# Design review: a nanobody against a DUF4279 protein

A loop phenylalanine stands out at this site, with the starting nanobody's CDR1, CDR2 and framework all gathered around it. It belongs to the target, a DUF4279 domain-containing protein from the Terrabacteria group.

Target sequence: MSYEIDICCHVSGNDFSPNKAEKLIELKFENKIEVGDLILIGKFKDTLSIIGSASLSPFSNQDKFSDDYLINFIELLSENIDILKSCGVQNFDLSLGIFYKDQCNFSFSSQIIKLLNQTGLTLNISCFQIEN

Starting nanobody: QVKLEESGGGLVQAGGSLRLSCAASGRTAGIKSMGWFRQTPGKERELVAAIDLDDGSTHYADSVKGRFTISRDNAKSTVYLQMNSLKPEDTAVYYCAADSWLYGRHYWGPGTQVTVSS

Folding the sequences together gives this model.
């Protein structure tokens, strides 16, 4: 049984500037969008963004579900959630993607559940079956 | 982690045709949509065409409607842009883009030059 996992926290806010926030925190954002930037969207009417946004992720391409992988990322979020809010973040979307062939089994340890509770964030899980 | 690679650009006479291809590799199962943008020097990128990989719906910029057609081959994670009746104003670098299962998480290719001579 093999699968890959990816975890990402997408942050956004009307007054959020990811470039400015990177000067205040040790995190590097991916997919940064400043207010006024052109955005790619699914039905593809280009608009200038009225929202600043960016993504945080630790590492992609994990072969196994691992407590250390999740603990380290959730701790990083917990340590920075207040400063991100002070930088204008109003919305946090914490998402775990699971890419599996046949079946995958995973569990969340009590430590992971405790850390998630401390952040107050909902964990969203999306599962994608990939070719056998 | 998705990588996008464009091909098919080049020089063509006005009124001619080109077909661009964009091959996606890596974790492609999470891609929701793909599309093409273009950029001329000194201007911002503009959307040209896009396709939703789930339902196949398409969208085109007004300037290319009826001339360009976007299509897909999901078995290979490839999208195509058929460009017909090319005009000198279609000259630009064309970028492939993909939007993933997360809002705001997107990928760009390195771009391919299309030049339409009069």
């Amino acid at each position: 049984m093999s699968y890959e996992i990816d975890i990402c926290c997408h942050v956004s806010g009307n007054d959020f500037s990811p470039n400015k926030a990177e000067k205040l925190i040790e995190l590097k954002f991916e997919n940064k969008i400043e207010v006024g930037d052109l955005i790619l969207i699914g039905k593809f009417k280009d608009t200038l963004s009225i929202i600043g946004s960016a993504s945080l992720s630790p590492f992609s391409n994990q072969d196994k579900f691992s407590d250390d992988y999740l603990i380290n990322f959730i701790e990083l979020l917990s340590e920075n959630i207040d400063i991100l809010k002070s930088c204008g973040v109003q919305n946090f979307d914490l998402s775990l993607g699971i890419f599996y062939k046949d079946q995958c089994n995973f569990s969340f340890s009590s430590q992971i559940i405790k850390l998630l509770n401390q952040t107050g964030l909902t964990l969203n899980i999306s599962c994608f079956q990939i070719e056998n | 982690q998705v990588k996008l690679e464009e091909s098919g650009g080049g020089l063509v006479q006005a009124g001619g045709s080109l077909r661009l291809s964009c091959a996606a590799s890596g974790r492609t199962a999470g891609i929701k949509s793909m599309g093409w943008f273009r950029q001329t020097p000194g201007k911002e990128r503009e959307l040209v065409a896009a396709i939703d990989l789930d339902d196949g719906s398409t969208h085109y910029a007004d300037s290319v409607k009826g001339r360009f057609t976007i299509s897909r081959d999901n078995a290979k994670s490839t999208v195509y842009l058929q460009m017909n009746s090319l005009k000198p104003e279609d000259t630009a670098v064309y970028y492939c883009a993909a939007d993933s299962w997360l809002y705001g998480r997107h990928y760009w290719g390195p771009g391919t030059q299309v030049t339409v001579s009069s």

All structures here are models, and every effect on binding is predicted from them, not measured. Numbering is sequential along each chain and follows no antibody scheme.

That phenylalanine is target Phe44. The site also includes a set of strands, where binder Trp101 lies against target Phe99 and Phe128, and binder Arg27 and Arg105 pair with target Asp6. Each round makes substitutions in the parent, meaning the best binder so far, and is compared with it.

## The target's Phe44 loop and His10

Round 1 changes alanine 29 to isoleucine, serine 33 to aspartate, aspartate 52 to leucine and leucine 102 to arginine. Predicted binding versus the parent: weaker. The variant cannot be placed reliably, so only the old contacts are informative. Binder Ser33 rests on target Phe44 and binder Leu102 on target Cys8. Putting charges beside these nonpolar partners may be costly.

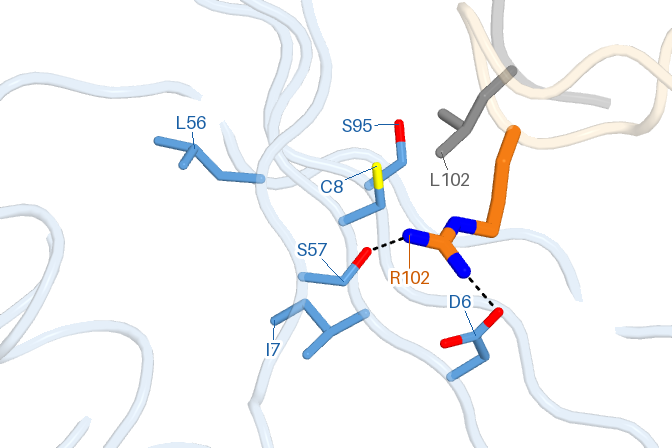
Leucine 102 to arginine near target Asp6, Cys8 and Ser95, with the old side chain gray, the new one orange and target residues blue. Each close-up shows one of several predicted models, with close polar atoms joined by dashes; the text counts only contacts that most of the models share.

In round 2, the binder bearing aspartate 52 to asparagine is predicted to underperform the parent. This CDR2 aspartate only grazes target Lys43, and the variant's position is uncertain. Asparagine keeps the size but removes the charge, which suggests that a loose attraction to the lysine is useful.

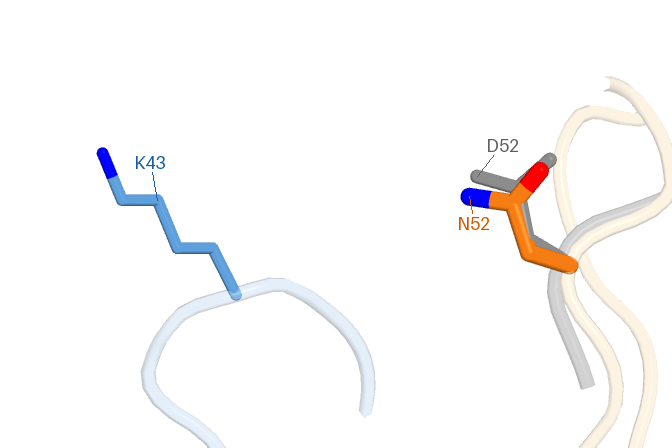
Aspartate 52 to asparagine beside target Lys43.

Round 3 combines serine 33 to asparagine, alanine 98 to leucine and glycine 104 to histidine. Computationally, this binder binds comparably to the parent. Its Asn33 meets target Leu40 instead of Phe44, while its Leu98 remains peripheral. Binder His104 settles against target His10 as binder Tyr103 loses its packing there. Gains and losses may cancel, and the parent stays.

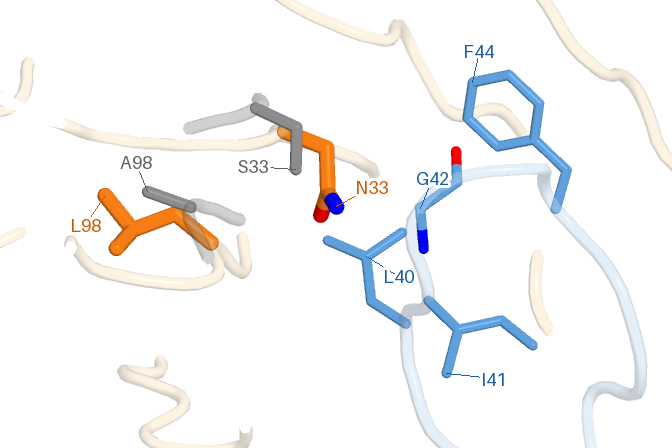
Serine 33 to asparagine and alanine 98 to leucine, with target Leu40, Ile41, Gly42 and Phe44.

In round 4, predicted binding with glycine 30 to asparagine, serine 33 to threonine, serine 57 to arginine and histidine 106 to tyrosine worsens. In the parent, Ser57 hydrogen-bonds to target Lys43 and His106 leans on target Leu40. An arginine could repel that lysine, but no dependable structure emerges to test the idea.

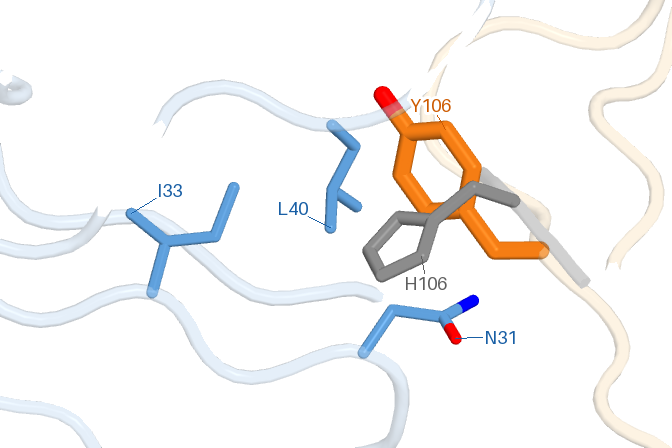
Histidine 106 to tyrosine near target Asn31, Ile33 and Leu40.

The round 5 variant carries alanine 29 to tyrosine, glycine 30 to phenylalanine, methionine 34 to tryptophan and tyrosine 103 to serine. Its computed binding is judged worse than the parent's, and its placement is unresolved. Serine removes the binder ring that lies against target His10. The new CDR1 aromatics, at positions that previously just skim the target, may also be too bulky.

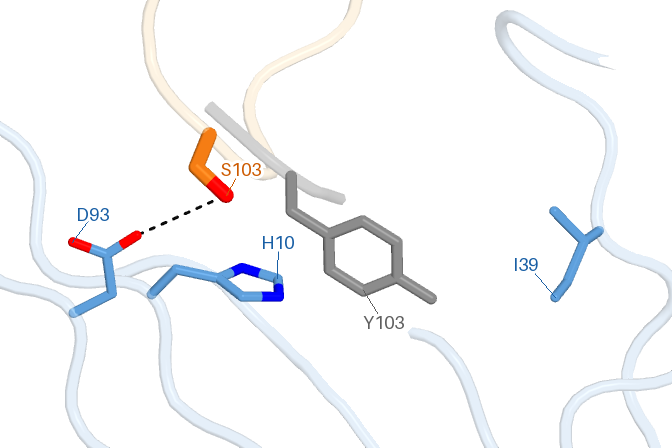
Tyrosine 103 to serine near target His10, Ile39 and Asp93.

When round 6 introduces serine 57 to aspartate, the modelled complex is about as tight as the parent's. The hydrogen bond to target Lys43 becomes a salt bridge, and binder Ala29 gains packing on target Phe99. The cost of stripping water from a carboxylate may offset the new pairing. The starting design remains the parent.

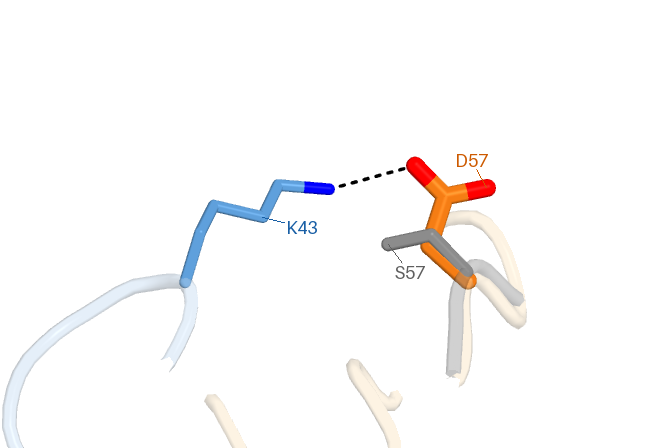
Serine 57 to aspartate beside target Lys43.

## CDR1 and CDR3 along the strands

Round 7 changes serine 33 to phenylalanine, tryptophan 101 to tyrosine and tyrosine 103 to proline. Predicted binding versus the parent: stronger. Binder Phe33 offers target Phe44 an aromatic partner, while binder Tyr101 keeps only target Phe128 from the tryptophan's broad footprint. Binder Pro103, which has no backbone NH, gives up the hydrogen bond and packing with target His10 and sits against target Asp93.

The nanobody also shifts, and its Arg27 gains a salt bridge to target Asp63 and a hydrogen bond to the backbone of target Ile5. This reseating may matter more than any single side chain. All three substitutions carry forward.

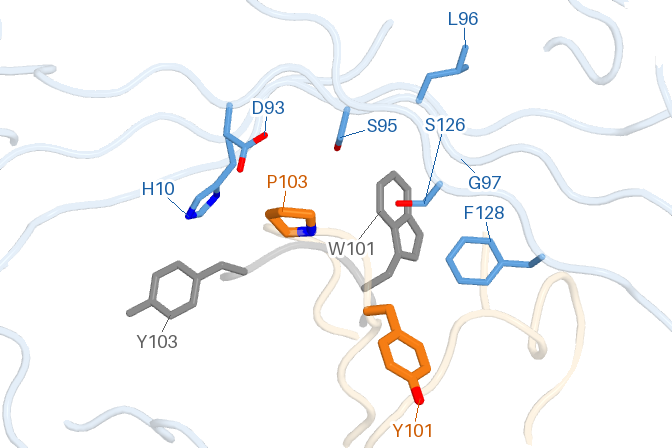
Tryptophan 101 to tyrosine and tyrosine 103 to proline, with target His10, Asp93, Ser95 and Phe128.

In round 8, the binder bearing glycine 30 to arginine, leucine 102 to isoleucine and arginine 105 to lysine is predicted to underperform the parent by a wide margin. The parent's Arg105 pairs with target Asp6 and hydrogen-bonds to the target backbone at Asp6 and Ser95. Lysine keeps the charge but probably cannot reproduce that network, and isoleucine may fit less well over target Gly97 and Phe128. With no trustworthy model of the variant, both explanations are tentative.

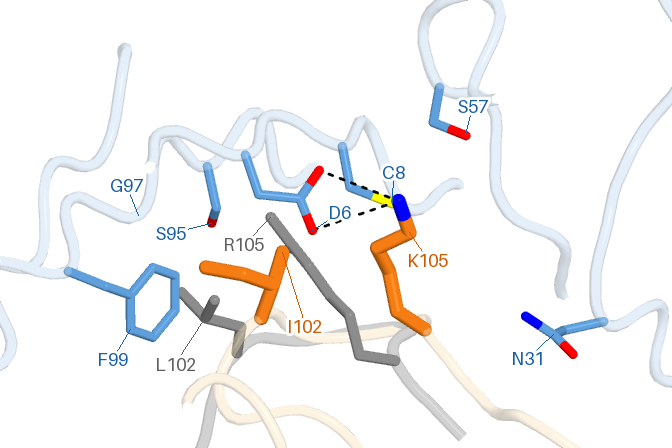
Arginine 105 to lysine and leucine 102 to isoleucine, with target Asp6, Cys8, Ser95 and Gly97.

Round 9 combines arginine 27 to tyrosine, alanine 29 to isoleucine and phenylalanine 33 to leucine, all in CDR1. Computationally, this binder compares very unfavorably with the parent and finds no clear seat. Tyrosine cannot replace the arginine's salt bridges to target Glu4 and Asp63. That is a plausible cause, though altered packing on target Phe99 and Phe44 may contribute.

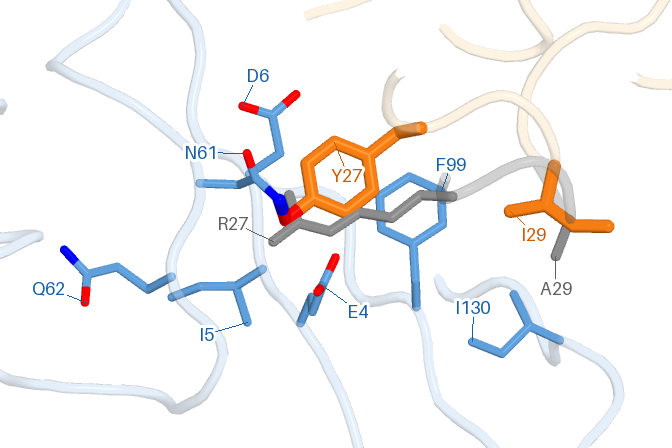
Arginine 27 to tyrosine and alanine 29 to isoleucine, with target Glu4, Ile5, Asp6 and Phe99.

## The target loops at Asn31 and Phe44

In round 10, predicted binding with alanine 29 to tyrosine, alanine 50 to valine, arginine 105 to serine and histidine 106 to tyrosine worsens sharply. The new contacts are uncertain, but a short, neutral serine cannot keep the salt bridge to target Asp6. Larger residues may also crowd target Phe99 and Phe44, where the parent's alanines already make contact.

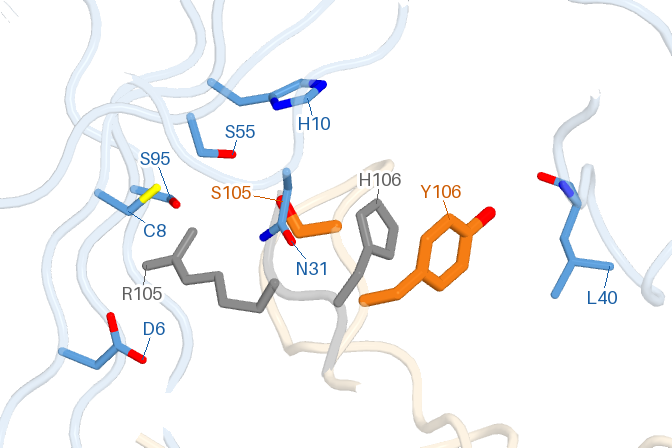
Arginine 105 to serine and histidine 106 to tyrosine, laid onto the parent's pose near target Asp6, Cys8, Asn31 and Leu40.

The round 11 variant carries only histidine 106 to tryptophan. Its computed binding is judged far worse than the parent's. Binder His106 lies against target Asn31 and makes a backbone hydrogen bond to it, whereas the variant has no convincing bound arrangement. The larger indole may not be accommodated in this parent.

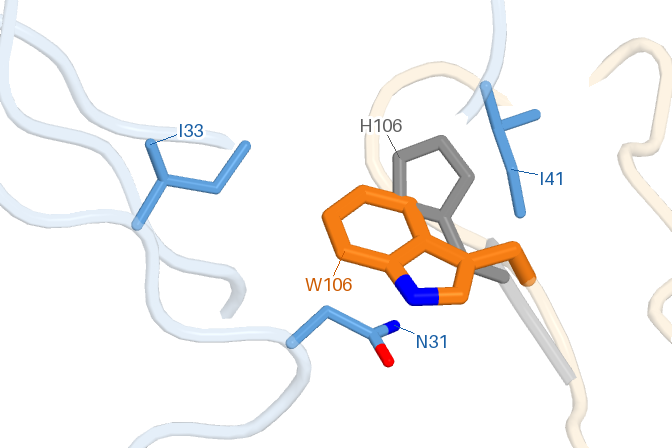
Histidine 106 to tryptophan near target Asn31, Ile33 and Ile41.

When round 12 introduces alanine 29 to valine, phenylalanine 33 to leucine, serine 57 to threonine and histidine 59 to phenylalanine, the modelled complex is much weaker. Local packing actually grows: binder Val29 reaches target Phe128, binder Leu33 spreads along the target's Phe44 loop, and binder Phe59 meets Phe44 itself. However, binder Arg27 loses target Asp63, and binder Arg105 loses its bonds to the target backbone. Extra hydrophobic contact appears not to repay those polar losses.

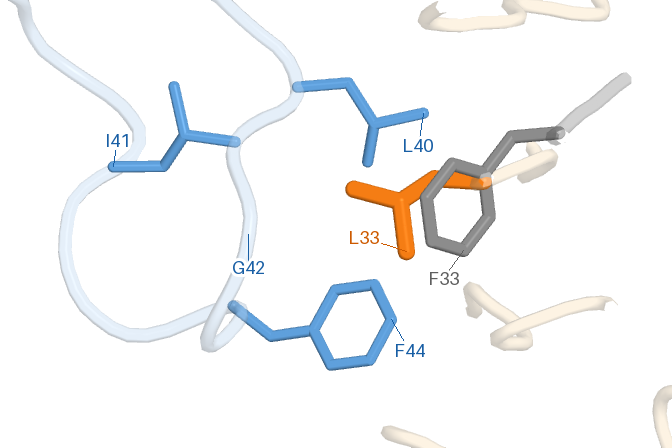
Phenylalanine 33 to leucine against target Leu40, Ile41, Gly42 and Phe44.

## The acidic patch and the strand phenylalanines

Round 13 changes arginine 27 to lysine. Predicted binding versus the parent: stronger. Lysine keeps the salt bridges to target Glu4 and Asp63 and the contact with target Phe99. It trades the hydrogen bond to the target's Ile5 backbone for packing along Glu4 and Ile5, suggesting that a slimmer cation fits this patch better. Lys27 joins the parent.

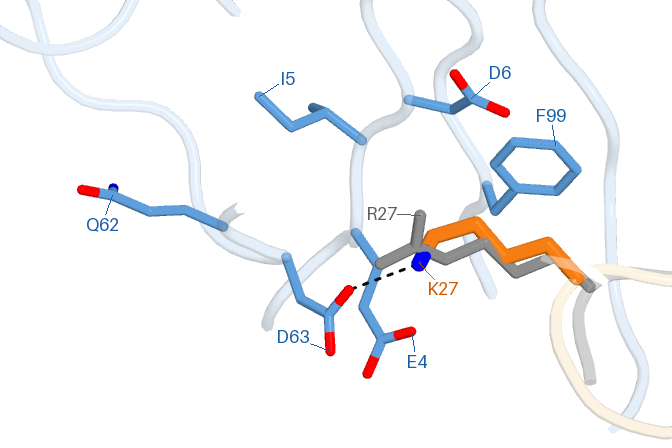
Arginine 27 to lysine among target Glu4, Ile5, Asp63 and Phe99.

In round 14, the binder bearing tyrosine 101 to alanine, leucine 102 to phenylalanine and proline 103 to valine is predicted to fall far short of the parent. Its orientation is undetermined. Alanine removes the ring that meets target Phe128, phenylalanine may be too large over target Gly97, and valine may loosen the CDR3 backbone beside target Asp93. These effects cannot be separated here.

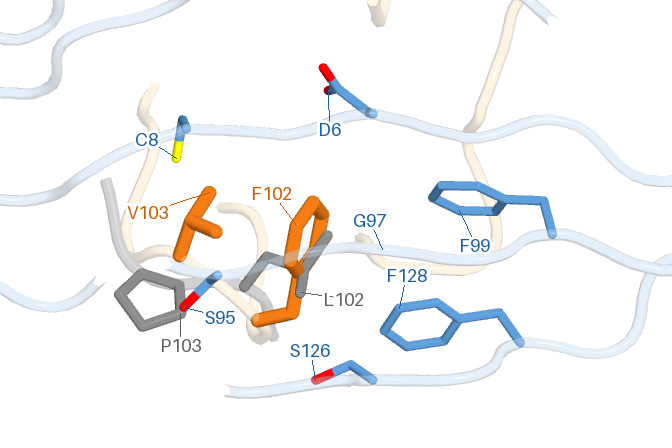
Leucine 102 to phenylalanine and proline 103 to valine, with target Ser95, Gly97, Phe99 and Phe128.

Round 15 combines glycine 30 to threonine, aspartate 99 to asparagine, tyrosine 101 to arginine and leucine 102 to arginine. Computationally, this binder binds less favorably than the parent. Its Thr30 and Arg101 touch target Phe128, its Asn99 bonds to the backbone of target Leu40, and its Arg102 pairs with target Asp6. Yet the nanobody moves, breaking the links from binder Lys27 to target Asp63 and from binder Gly104 to target Asn31. The new contacts seem to cost more than they supply.

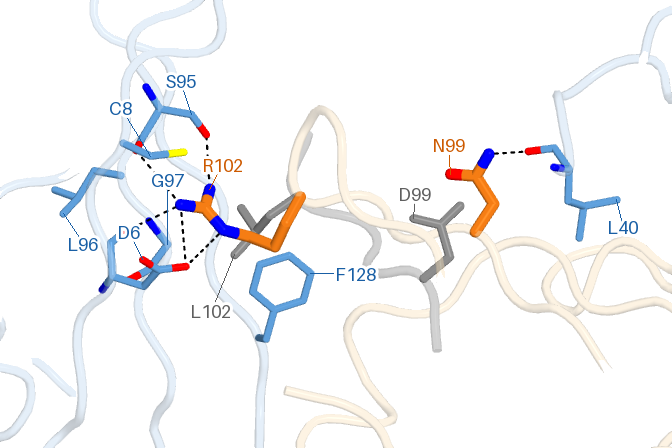
Leucine 102 to arginine and aspartate 99 to asparagine, with target Asp6, Leu40, Ser95 and Phe128.

## Around target Ile41 and Asn31

In round 16, predicted binding with glycine 30 to alanine, glycine 35 to tyrosine, leucine 53 to isoleucine and histidine 106 to tryptophan improves. Binder Ala30 sets a methyl against target Phe99 and Phe128. Binder Tyr35 reaches target Ile41 and hydrogen-bonds to the backbone of target Gly42, while binder Ile53 makes no lasting contact. Binder Trp106 hydrogen-bonds to target Asn31 and covers target Ile33 and Ile41.

The same tryptophan fares badly alone in round 11, so its effect appears to depend on context. Binder Tyr35, which shares target Ile41 with it, may help seat it, although no variant isolates this. All four substitutions carry forward.

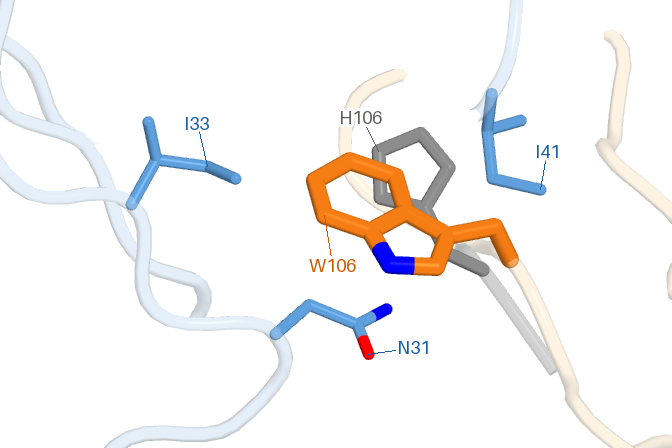
Histidine 106 to tryptophan beside target Asn31, Ile33 and Ile41.

The round 17 variant carries alanine 30 to leucine, tyrosine 35 to asparagine, histidine 59 to tyrosine and arginine 105 to histidine. Its computed binding is judged far worse than the parent's, and it yields no reliable complex. Histidine, shorter and mostly neutral, is unlikely to keep the arginine's salt bridges to target Asp6 and Glu30. Asparagine probably also forfeits the tyrosine's reach to target Ile41 and Gly42.

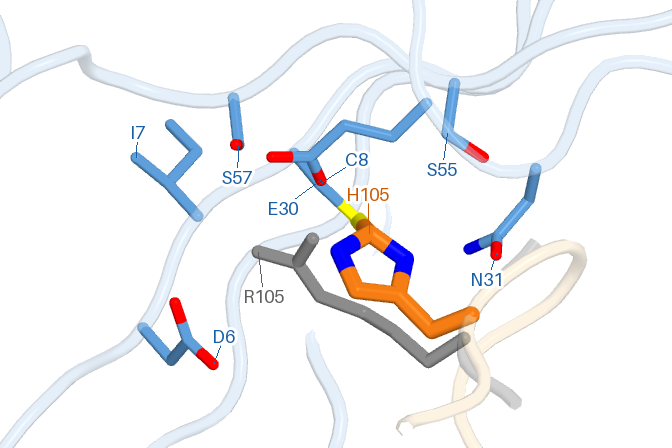
Arginine 105 to histidine among target Asp6, Ile7, Cys8, Glu30 and Ser57.

## The whole interface

The best design is the round 16 variant, which is predicted to bind far better than the start. Its modelled interface is moderately confident. It differs from the starting nanobody by Lys27, Ala30, Phe33, Tyr35, Ile53, Tyr101, Pro103 and Trp106.

Final sequence: QVKLEESGGGLVQAGGSLRLSCAASGKTAAIKFMYWFRQTPGKERELVAAIDIDDGSTHYADSVKGRFTISRDNAKSTVYLQMNSLKPEDTAVYYCAADSYLPGRWYWGPGTQVTVSS

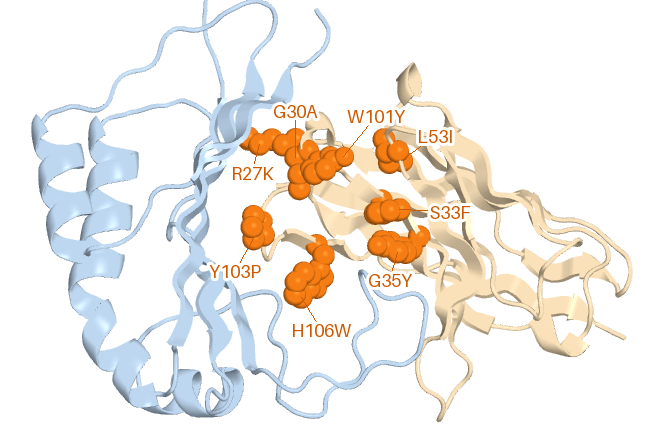
The final complex, with the target pale blue, the binder pale orange and side chains that differ from the start as orange spheres.

The predictions favor a binder that meets the target's acidic residues with well-placed cations. At binder position 27, near target Asp63, lysine does better than arginine. At binder position 105, arginine reaches target Asp6 and Glu30, and every variant replacing it fares far worse, though always alongside other substitutions.

Over target Phe99 and Phe128, the favored binder surface combines alanines at 29 and 30 with Tyr101 and Leu102, followed by Pro103 against target Asp93. Around target Ile41, the predictions favor aromatics that can also hydrogen-bond, namely binder Tyr35 and Trp106 together, supported by framework Phe37 and Trp108. Target Phe44 is covered by binder Leu47, Ala50 and His59, and binder Asp52 is preferred to its neutral amide.

The predictions argue against adding Trp106 on its own and, less directly, against bulky residues at binder positions 29 and 30 or arginine at 102. They also disfavor extra packing that comes at the expense of the polar contacts made by binder residues 27 and 105.